Editing a minibinder against an O-methyltransferase dimerisation domain

The binder covers a mostly helical surface where hydrophobic side chains lie among polar groups and arginines. This surface belongs to the target, a plant O-methyltransferase dimerisation domain-containing protein from Actinomycetes.

Target sequence: MSTATQTMEQHEIIWTLTNHVVVSRSVHVVAEFGVADHIDDEVVSVKQLASACAANPDALDRVLHLLAAHGIFERHADGYRHTEASRLLCTEHPRSMVPSPA

Starting binder, 94 residues: PLPLNDEDEDDIYFLFLIDASSAENPAEFSKVIKEFLKNYEDPEESIVKVFKVLLKLYDEFTEGLSEEEKEEMRITIIVVAMAIYYMFKEVQKN

Predicted complex (target, then binder):
């Protein structure tokens, strides 16, 4: 009983750490491509965001979907909009976590 | 460098990891693995390449840690990769 349960719990802990690494890299990708700067106060479609960032729309959607599950962007049927967390990824935000271009 | 695309090998396997991380339960996770390997001709090579990307991400994530701590994290990712591999084999039995 406890051995099998302990093994399952260890796999979940390890997977949780792996998920955080993937999420961290996803934040860096979004910051590098400036995705947050192309979202204003409304929902912006993945097609528009991908075009603005010169990114593959399917790939961008998969990245944003993961981030939204963690409260970084808000996912809607027709695209994404900002959360408080994702606004920190805008280069013009007063406390931006993204280095300014140039 | 080109933005995320499905033709760059590293991006392909990173996007697989994105899908796997988005799975909310083991059944969804198994489905992601099955769908990914269905689209590539050599499942054994694909698993190895996924593992390589995981190690690369872990090395980046552990920047600044001691070599002992980095090695423990690499061992951890090997366990994750083995678990993924065994789940894939279990799914293939059906």
């Amino acid at each position: 009983m406890s051995t099998a349960t302990q093994t399952m719990e260890q796999h979940e802990i390890i997977w949780t750490l792996t998920n955080h690494v993937v999420v961290s890299r996803s934040v860096h990708v979004v910051a590098e491509f400036g995705v947050a700067d192309h979202i204003d106060d409304e929902v912006v479609s993945v097609k528009q965001l991908a075009s603005a960032c010169a990114a593959n729309p399917d790939a961008l959607d998969r990245v944003l979907h993961l981030l939204a599950a963690h409260g970084i962007f808000e996912r809607h049927a027709d695209g994404y909009r900002h959360t408080e967390a994702s606004r920190l990824l805008c280069t013009e935000h007063p406390r931006s976590m993204v280095p300014s271009p140039a | 460098p080109l933005p995320l695309n499905d033709e760059d090998e590293d991006d392909i396997y990173f996007l697989f990891l994105i899908d796997a991380s988005s799975a909310e339960n083991p059944a969804e996770f198994s489905k992601v693995i099955k769908e990914f390997l269905k689209n590539y001709e050599d499942p054994e090579e694909s698993i190895v390449k996924v593992f390589k990307v995981l190690l690369k991400l872990y090395d980046e994530f552990t920047e600044g840690l001691s070599e002992e701590e980095k090695e423990e994290m690499r061992i951890t990712i090997i366990v994750v990769a083995m678990a993924i591999y065994y789940m894939f084999k279990e799914v293939q039995k059906n």

All structures and binding effects here are computed predictions, not measurements. Each step edits the parent, the best design so far, and only improvements are carried forward. Residues are the binder's unless marked as the target's.

1. Problem: Could you tell me whether Pro3Trp+Leu15Tyr+Phe29Leu improves affinity? Solution: No, predicted affinity drops. In the parent, Pro3 rests against target Phe33, Ala54 and Ala55, Leu15 against target Ala59 and Arg62, and Phe29 against target Trp15. The variant cannot be placed reliably. The larger rings may crowd their sites, but no single edit can be blamed.

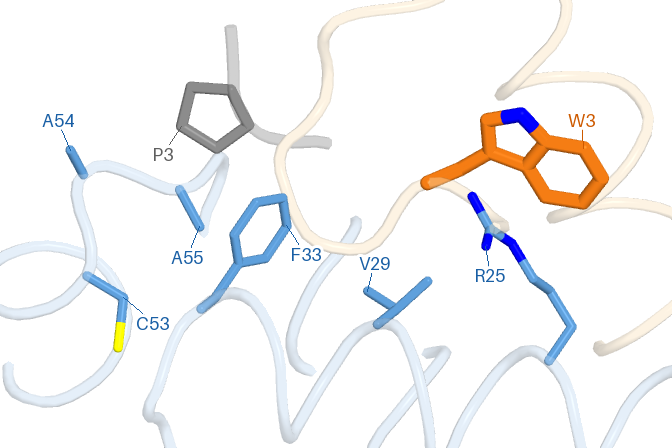
Pro3Trp near target Val29, Phe33 and Ala55, with the old side chain gray, the new one orange and target residues blue. Only one of the repeated predictions is pictured each time, with dashes for its possible hydrogen bonds; the text follows the consensus of the predictions, so the two can differ.

2. Problem: Does Ser21Ala weaken or strengthen the association? Solution: Neither, in the prediction. Alanine in helix 1 gives up a hydrogen bond to target Asn19 but still touches it and target Leu66, so that bond seems dispensable. Serine stays.

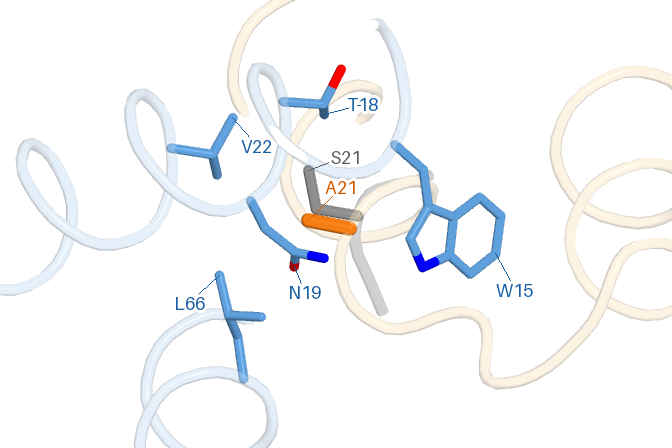
Ser21Ala beside target Asn19 and Leu66.

3. Problem: If I introduce Ala20Asp, does binding go up or down? Solution: Predicted binding goes down. Ala20 lies against target Trp15, and the variant has no dependable pose. A charge may be costly to bury here.

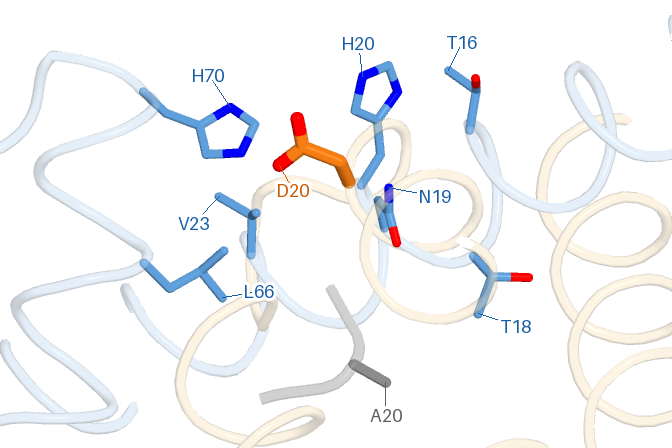
Ala20Asp with target Thr18, Asn19 and His20.

4. Problem: Predict the consequence of Ala83Asp for target engagement. Solution: Much stronger engagement is expected, and this becomes the parent. Alanine has no lasting contact, whereas aspartate reaches from helix 4 to hydrogen-bond with target His11 and Trp15. Both rings can donate hydrogen bonds, which probably suits the carboxylate. Ile84 also meets target Trp15 as Ala20 leaves it, and Asp6 gains a hydrogen bond to target Asn56.

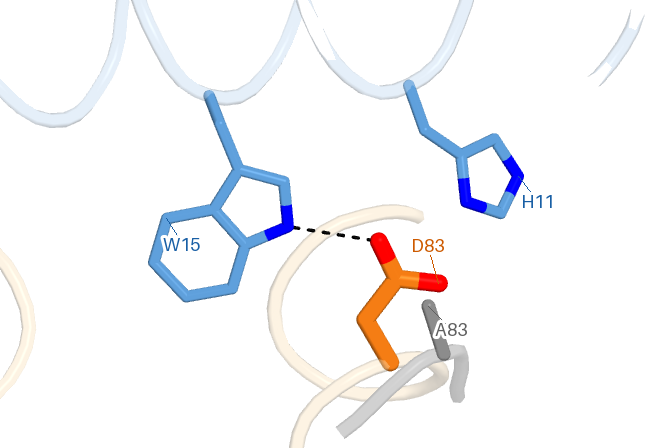
Ala83Asp with target His11 and Trp15.

5. Problem: State whether Asp6Gly+Ala20Leu+Val80Thr is favourable or unfavourable for binding. Solution: Favourable, as modelled, and all three edits are kept. Thr80, similar in shape to valine, preserves packing with target Trp15 and Thr18 and adds a hydrogen bond to the latter. Leu20 grazes target Trp15. Gly6 loses the bond to target Asn56, while nearby Leu2 and Pro3 gain hydrophobic contacts. The credit cannot be divided.

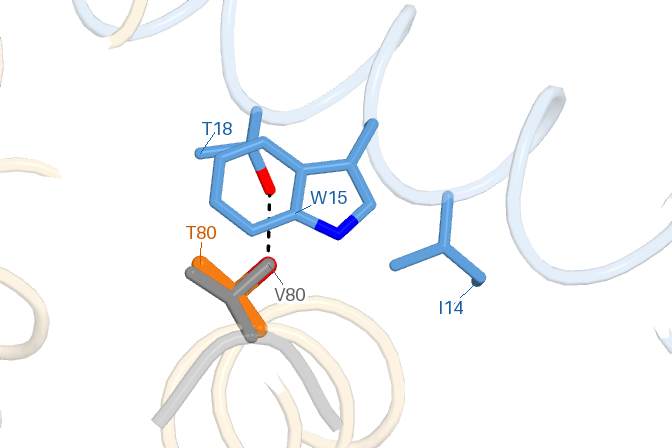
Val80Thr among target Ile14, Trp15 and Thr18.

6. Problem: True or false: compared with the parent, Thr76Ala changes binding very little. Solution: False; predicted binding improves, and the edit is kept. Either side chain touches target Ile14, but Tyr58 and Met73 now reach target Leu17, and Val79 reaches target His11. The smaller residue may let helix 4 settle closer.

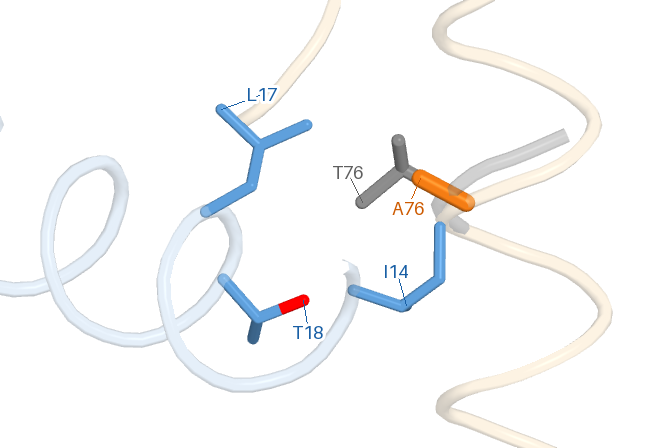
Thr76Ala near target Ile14, Leu17 and Thr18.

7. Problem: Does Pro1Ser+Phe29Lys+Glu60Asp improve affinity? Solution: No, computed affinity is about steady, and the parent stays. Position 1 remains free of stable contacts, Lys29 only brushes target Trp15, and the shorter Asp60 loses the salt bridge to target Arg25. Neither the ring packing nor the bridge appears essential, although effects could cancel.

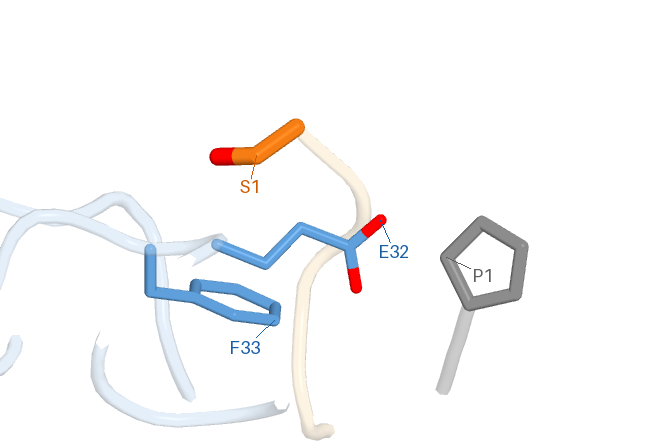
Pro1Ser near target Glu32 and Phe33.

8. Problem: Does Leu15Lys weaken or strengthen the association? Solution: It greatly weakens the predicted association. Leucine in helix 1 sits against target Ala59 and Arg62, and with lysine no trustworthy pose emerges. Lysine probably fits this spot poorly, and it brings a positive charge close to the arginine.

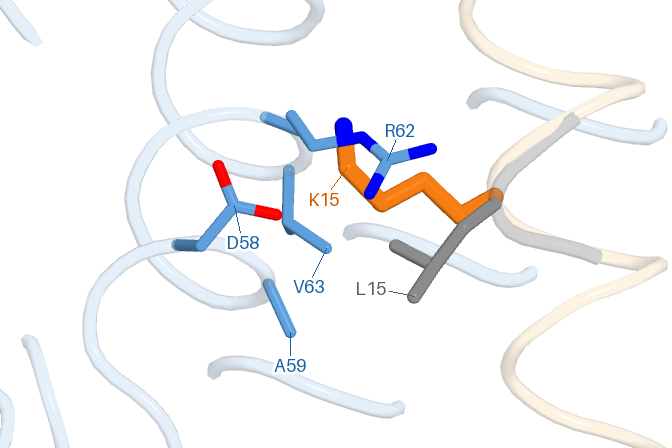
Leu15Lys beside target Ala59, Arg62 and Val63.

9. Problem: If I introduce Asp10Ala, which way does binding go? Solution: Predicted binding drops sharply. Neither residue holds a target contact, yet the binder shifts, separating Leu15 from target Arg62 and Leu57 from target Arg25. Direct contacts do not explain this; aspartate may help organise helix 1.

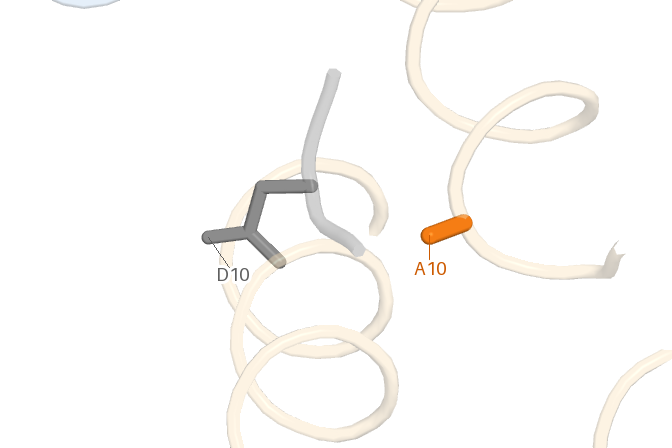
Asp10Ala, with no target residue close enough to draw.

10. Problem: Predict the consequence of Phe14Leu+Leu15Pro+Ile18Leu for engagement. Solution: Much weaker engagement is expected. The parent sets Phe14 against target Arg25, while Leu15 and Ile18 together cover target Ala59, Arg62, Val63 and Leu66. The variant's placement is uncertain. Proline could disrupt helix 1, though the other edits also reshape this face.

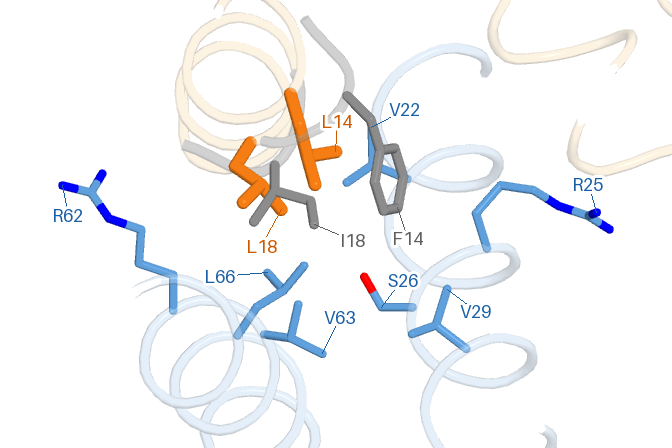
Ile18Leu and Phe14Leu with target Arg25, Arg62, Val63 and Leu66.

11. Problem: Is Leu54Ala favourable or unfavourable for binding? Solution: Strongly unfavourable, by prediction. Leu54 only skims target Thr18, but with alanine that touch disappears, and Tyr58 loses its contacts with target Leu17 and Thr18. Leucine's bulk may support helix 3 from behind the interface.

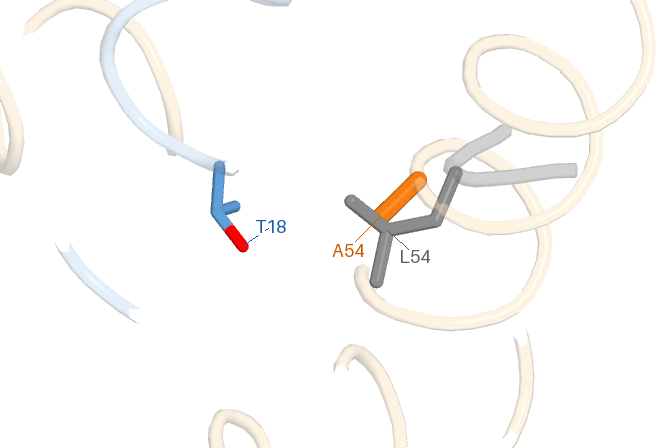
Leu54Ala near target Thr18.

12. Problem: True or false: Leu4Tyr+Asp19Glu+Glu60Asp changes binding very little. Solution: False; modelled binding deteriorates greatly. Loop residue Leu4 nestles among target Val29, Phe33, Ala55, Ala59 and Leu60, with a backbone hydrogen bond to target Asn56. Tyr4 merely touches that asparagine, and the pose shifts. Glu19 keeps the salt bridge to target Arg62, while Asp60 loses the one to target Arg25. Tyrosine may be too bulky for the pocket, but it is not tested alone.

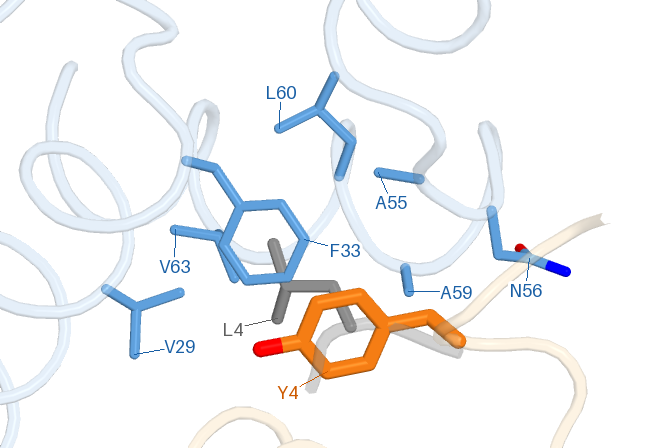
Leu4Tyr with target Val29, Phe33, Asn56 and Ala59.

13. Problem: Could you tell me whether Val79Lys+Thr80Ile+Asp83Tyr improves affinity? Solution: No, predicted affinity falls steeply. All three new side chains touch the target, but the hydrogen bonds from Thr80 to target Thr18 and from Asp83 to target His11 and Trp15 vanish. Lys79 also loses target His11. Added bulk seems a poor substitute for matched polar groups here.

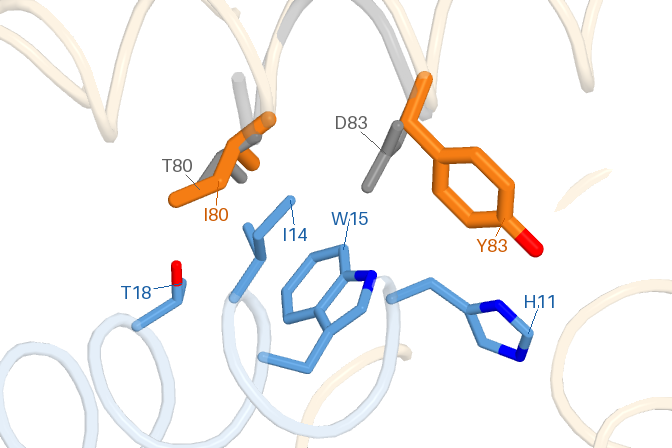
Thr80Ile and Asp83Tyr with target His11, Ile14, Trp15 and Thr18.

14. Problem: Does Ser22Ala weaken or strengthen the association? Solution: It is predicted to weaken it. Serine lightly touches target His65 and Leu66. Alanine packs against that leucine, but Leu4, Ser21 and Tyr58 each lose a contact. The local change offers no clear explanation.

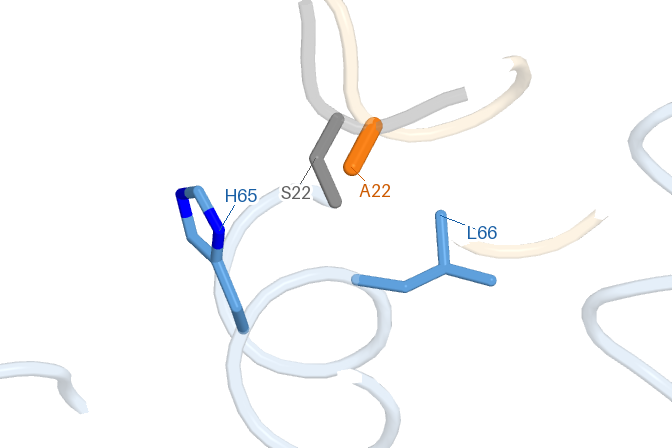
Ser22Ala beside target His65 and Leu66.

15. Problem: If I introduce Pro1Leu+Ala76Asp+Met87Glu, does binding rise or fall? Solution: Computed binding falls. Position 76 trades target Ile14 for target Leu17, and Glu87 loses methionine's faint contact with target Trp15. A charge amid these hydrophobic residues may outweigh Leu1's new backbone hydrogen bond to target Arg25.

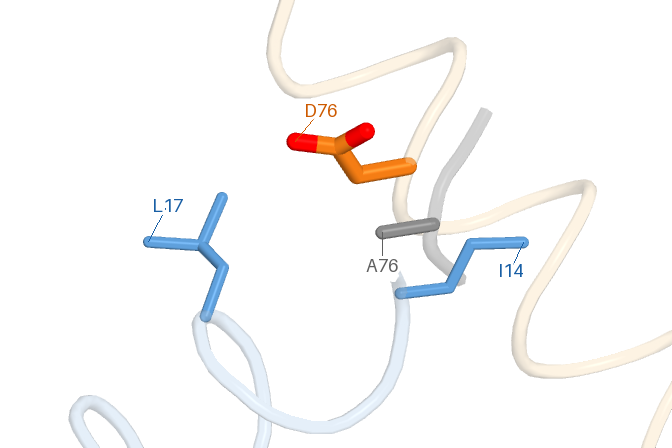
Ala76Asp near target Ile14 and Leu17.

16. Problem: Predict the consequence of Pro1Ser+Asn5Leu+Met73Tyr for engagement. Solution: Stronger engagement is expected, and this becomes the parent. Asn5 hardly reaches target Asn56, whereas Leu5 lies against target Val29 and Ala59. Tyr73 keeps target Leu17 and adds target Val21, and Ser1 grazes target Phe33. Wider hydrophobic coverage plausibly offsets Tyr58's lost contacts with target Leu17 and Thr18, though no edit is isolated.

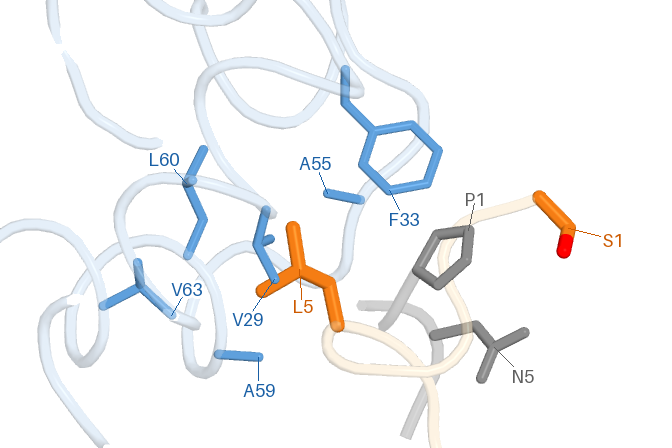
Asn5Leu and Pro1Ser with target Val29, Phe33 and Ala59.

17. Problem: State whether Leu4Asp+Leu5Asn+Leu17Asn is favourable or unfavourable. Solution: Very unfavourable for predicted binding. The parent's two loop leucines cover target Val29, and Leu17 brushes target Val22. The variant finds no convincing pose, probably because polar replacements match these nonpolar surfaces badly.

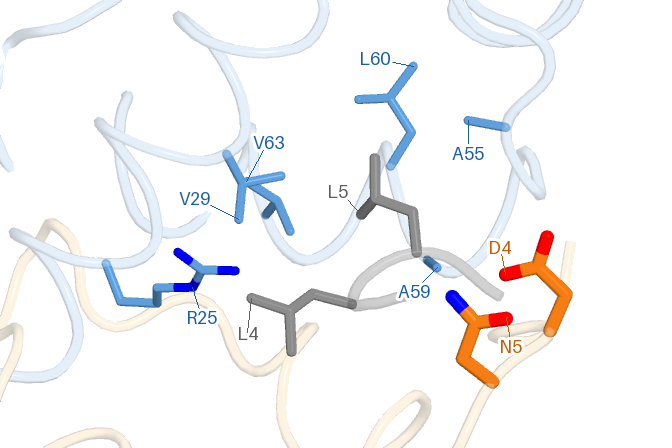
Leu5Asn and Leu4Asp near target Val29, Ala59 and Leu60.

18. Problem: True or false: Phe51Arg changes binding very little. Solution: True, as modelled, and the parent stays. Neither side chain at this helix 3 position makes a stable target contact, which may explain the tolerance.

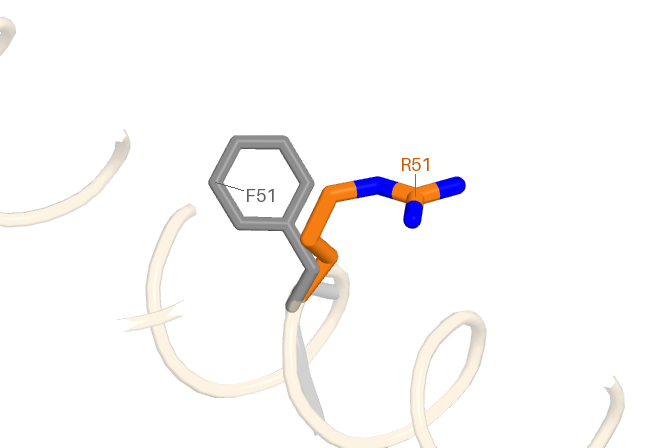
Phe51Arg, with no target residue near enough to show.

19. Problem: Does Leu15Val improve affinity? Solution: No, predicted affinity drops greatly. Valine retains target Arg62 but loses target Ala59. Since lysine also fares badly here, the site seems to need leucine's reach and shape as well as its hydrophobicity.

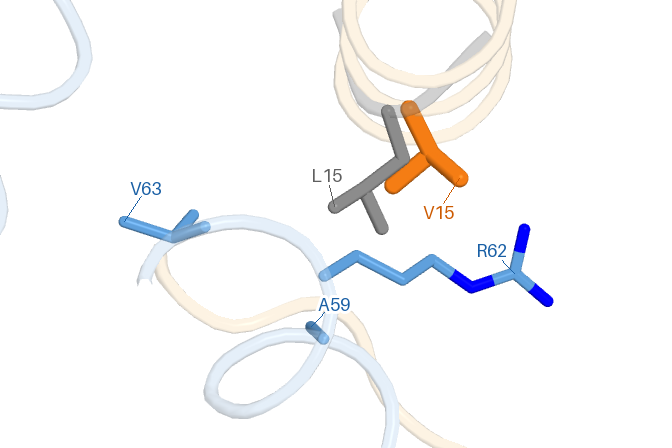
Leu15Val beside target Ala59, Arg62 and Val63.

The best design comes from step 16 and is predicted to bind far better than the start. It carries Pro1Ser+Asn5Leu+Asp6Gly+Ala20Leu+Met73Tyr+Thr76Ala+Val80Thr+Ala83Asp.

Final sequence: SLPLLGEDEDDIYFLFLIDLSSAENPAEFSKVIKEFLKNYEDPEESIVKVFKVLLKLYDEFTEGLSEEEKEEYRIAIIVTAMDIYYMFKEVQKN

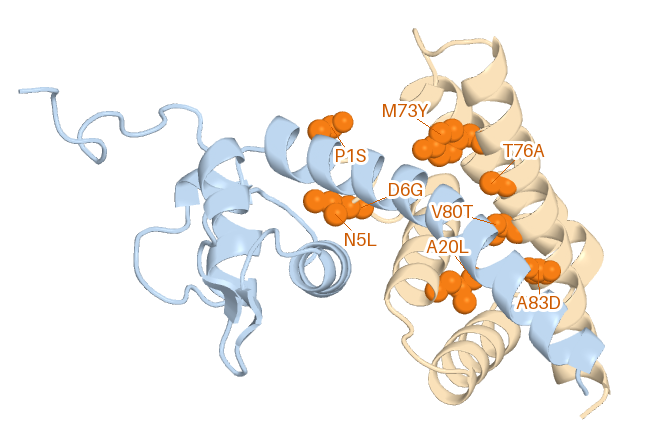
The final complex, with the target pale blue, the binder pale orange and side chains that differ from the start as orange spheres.

On helix 4, the predictions favour a hydrogen-bond acceptor, Asp83, facing target His11 and Trp15, and a small Ala76 near target Leu17. Single edits support both. Thr80 bonding to target Thr18 and Tyr73 spanning target Leu17 and Val21 are supported only as parts of combinations.

Elsewhere they favour well-fitted hydrophobic side chains: Leu4 and Leu5 over target Val29, Phe14 against target Arg25, Ile18 against target Val63 and Leu66, and especially Leu15 against target Ala59 and Arg62. Asp19 pairs with that same arginine, though its charge is never tested.

The predictions argue against charging or shortening position 15, placing aspartate at 20, making the loop leucines polar, or trading helix 4's hydrogen bonds for bulk. They also favour keeping Asp10, Ser22 and Leu54, where alanine costs predicted binding even though the original residues make little or no contact with the target.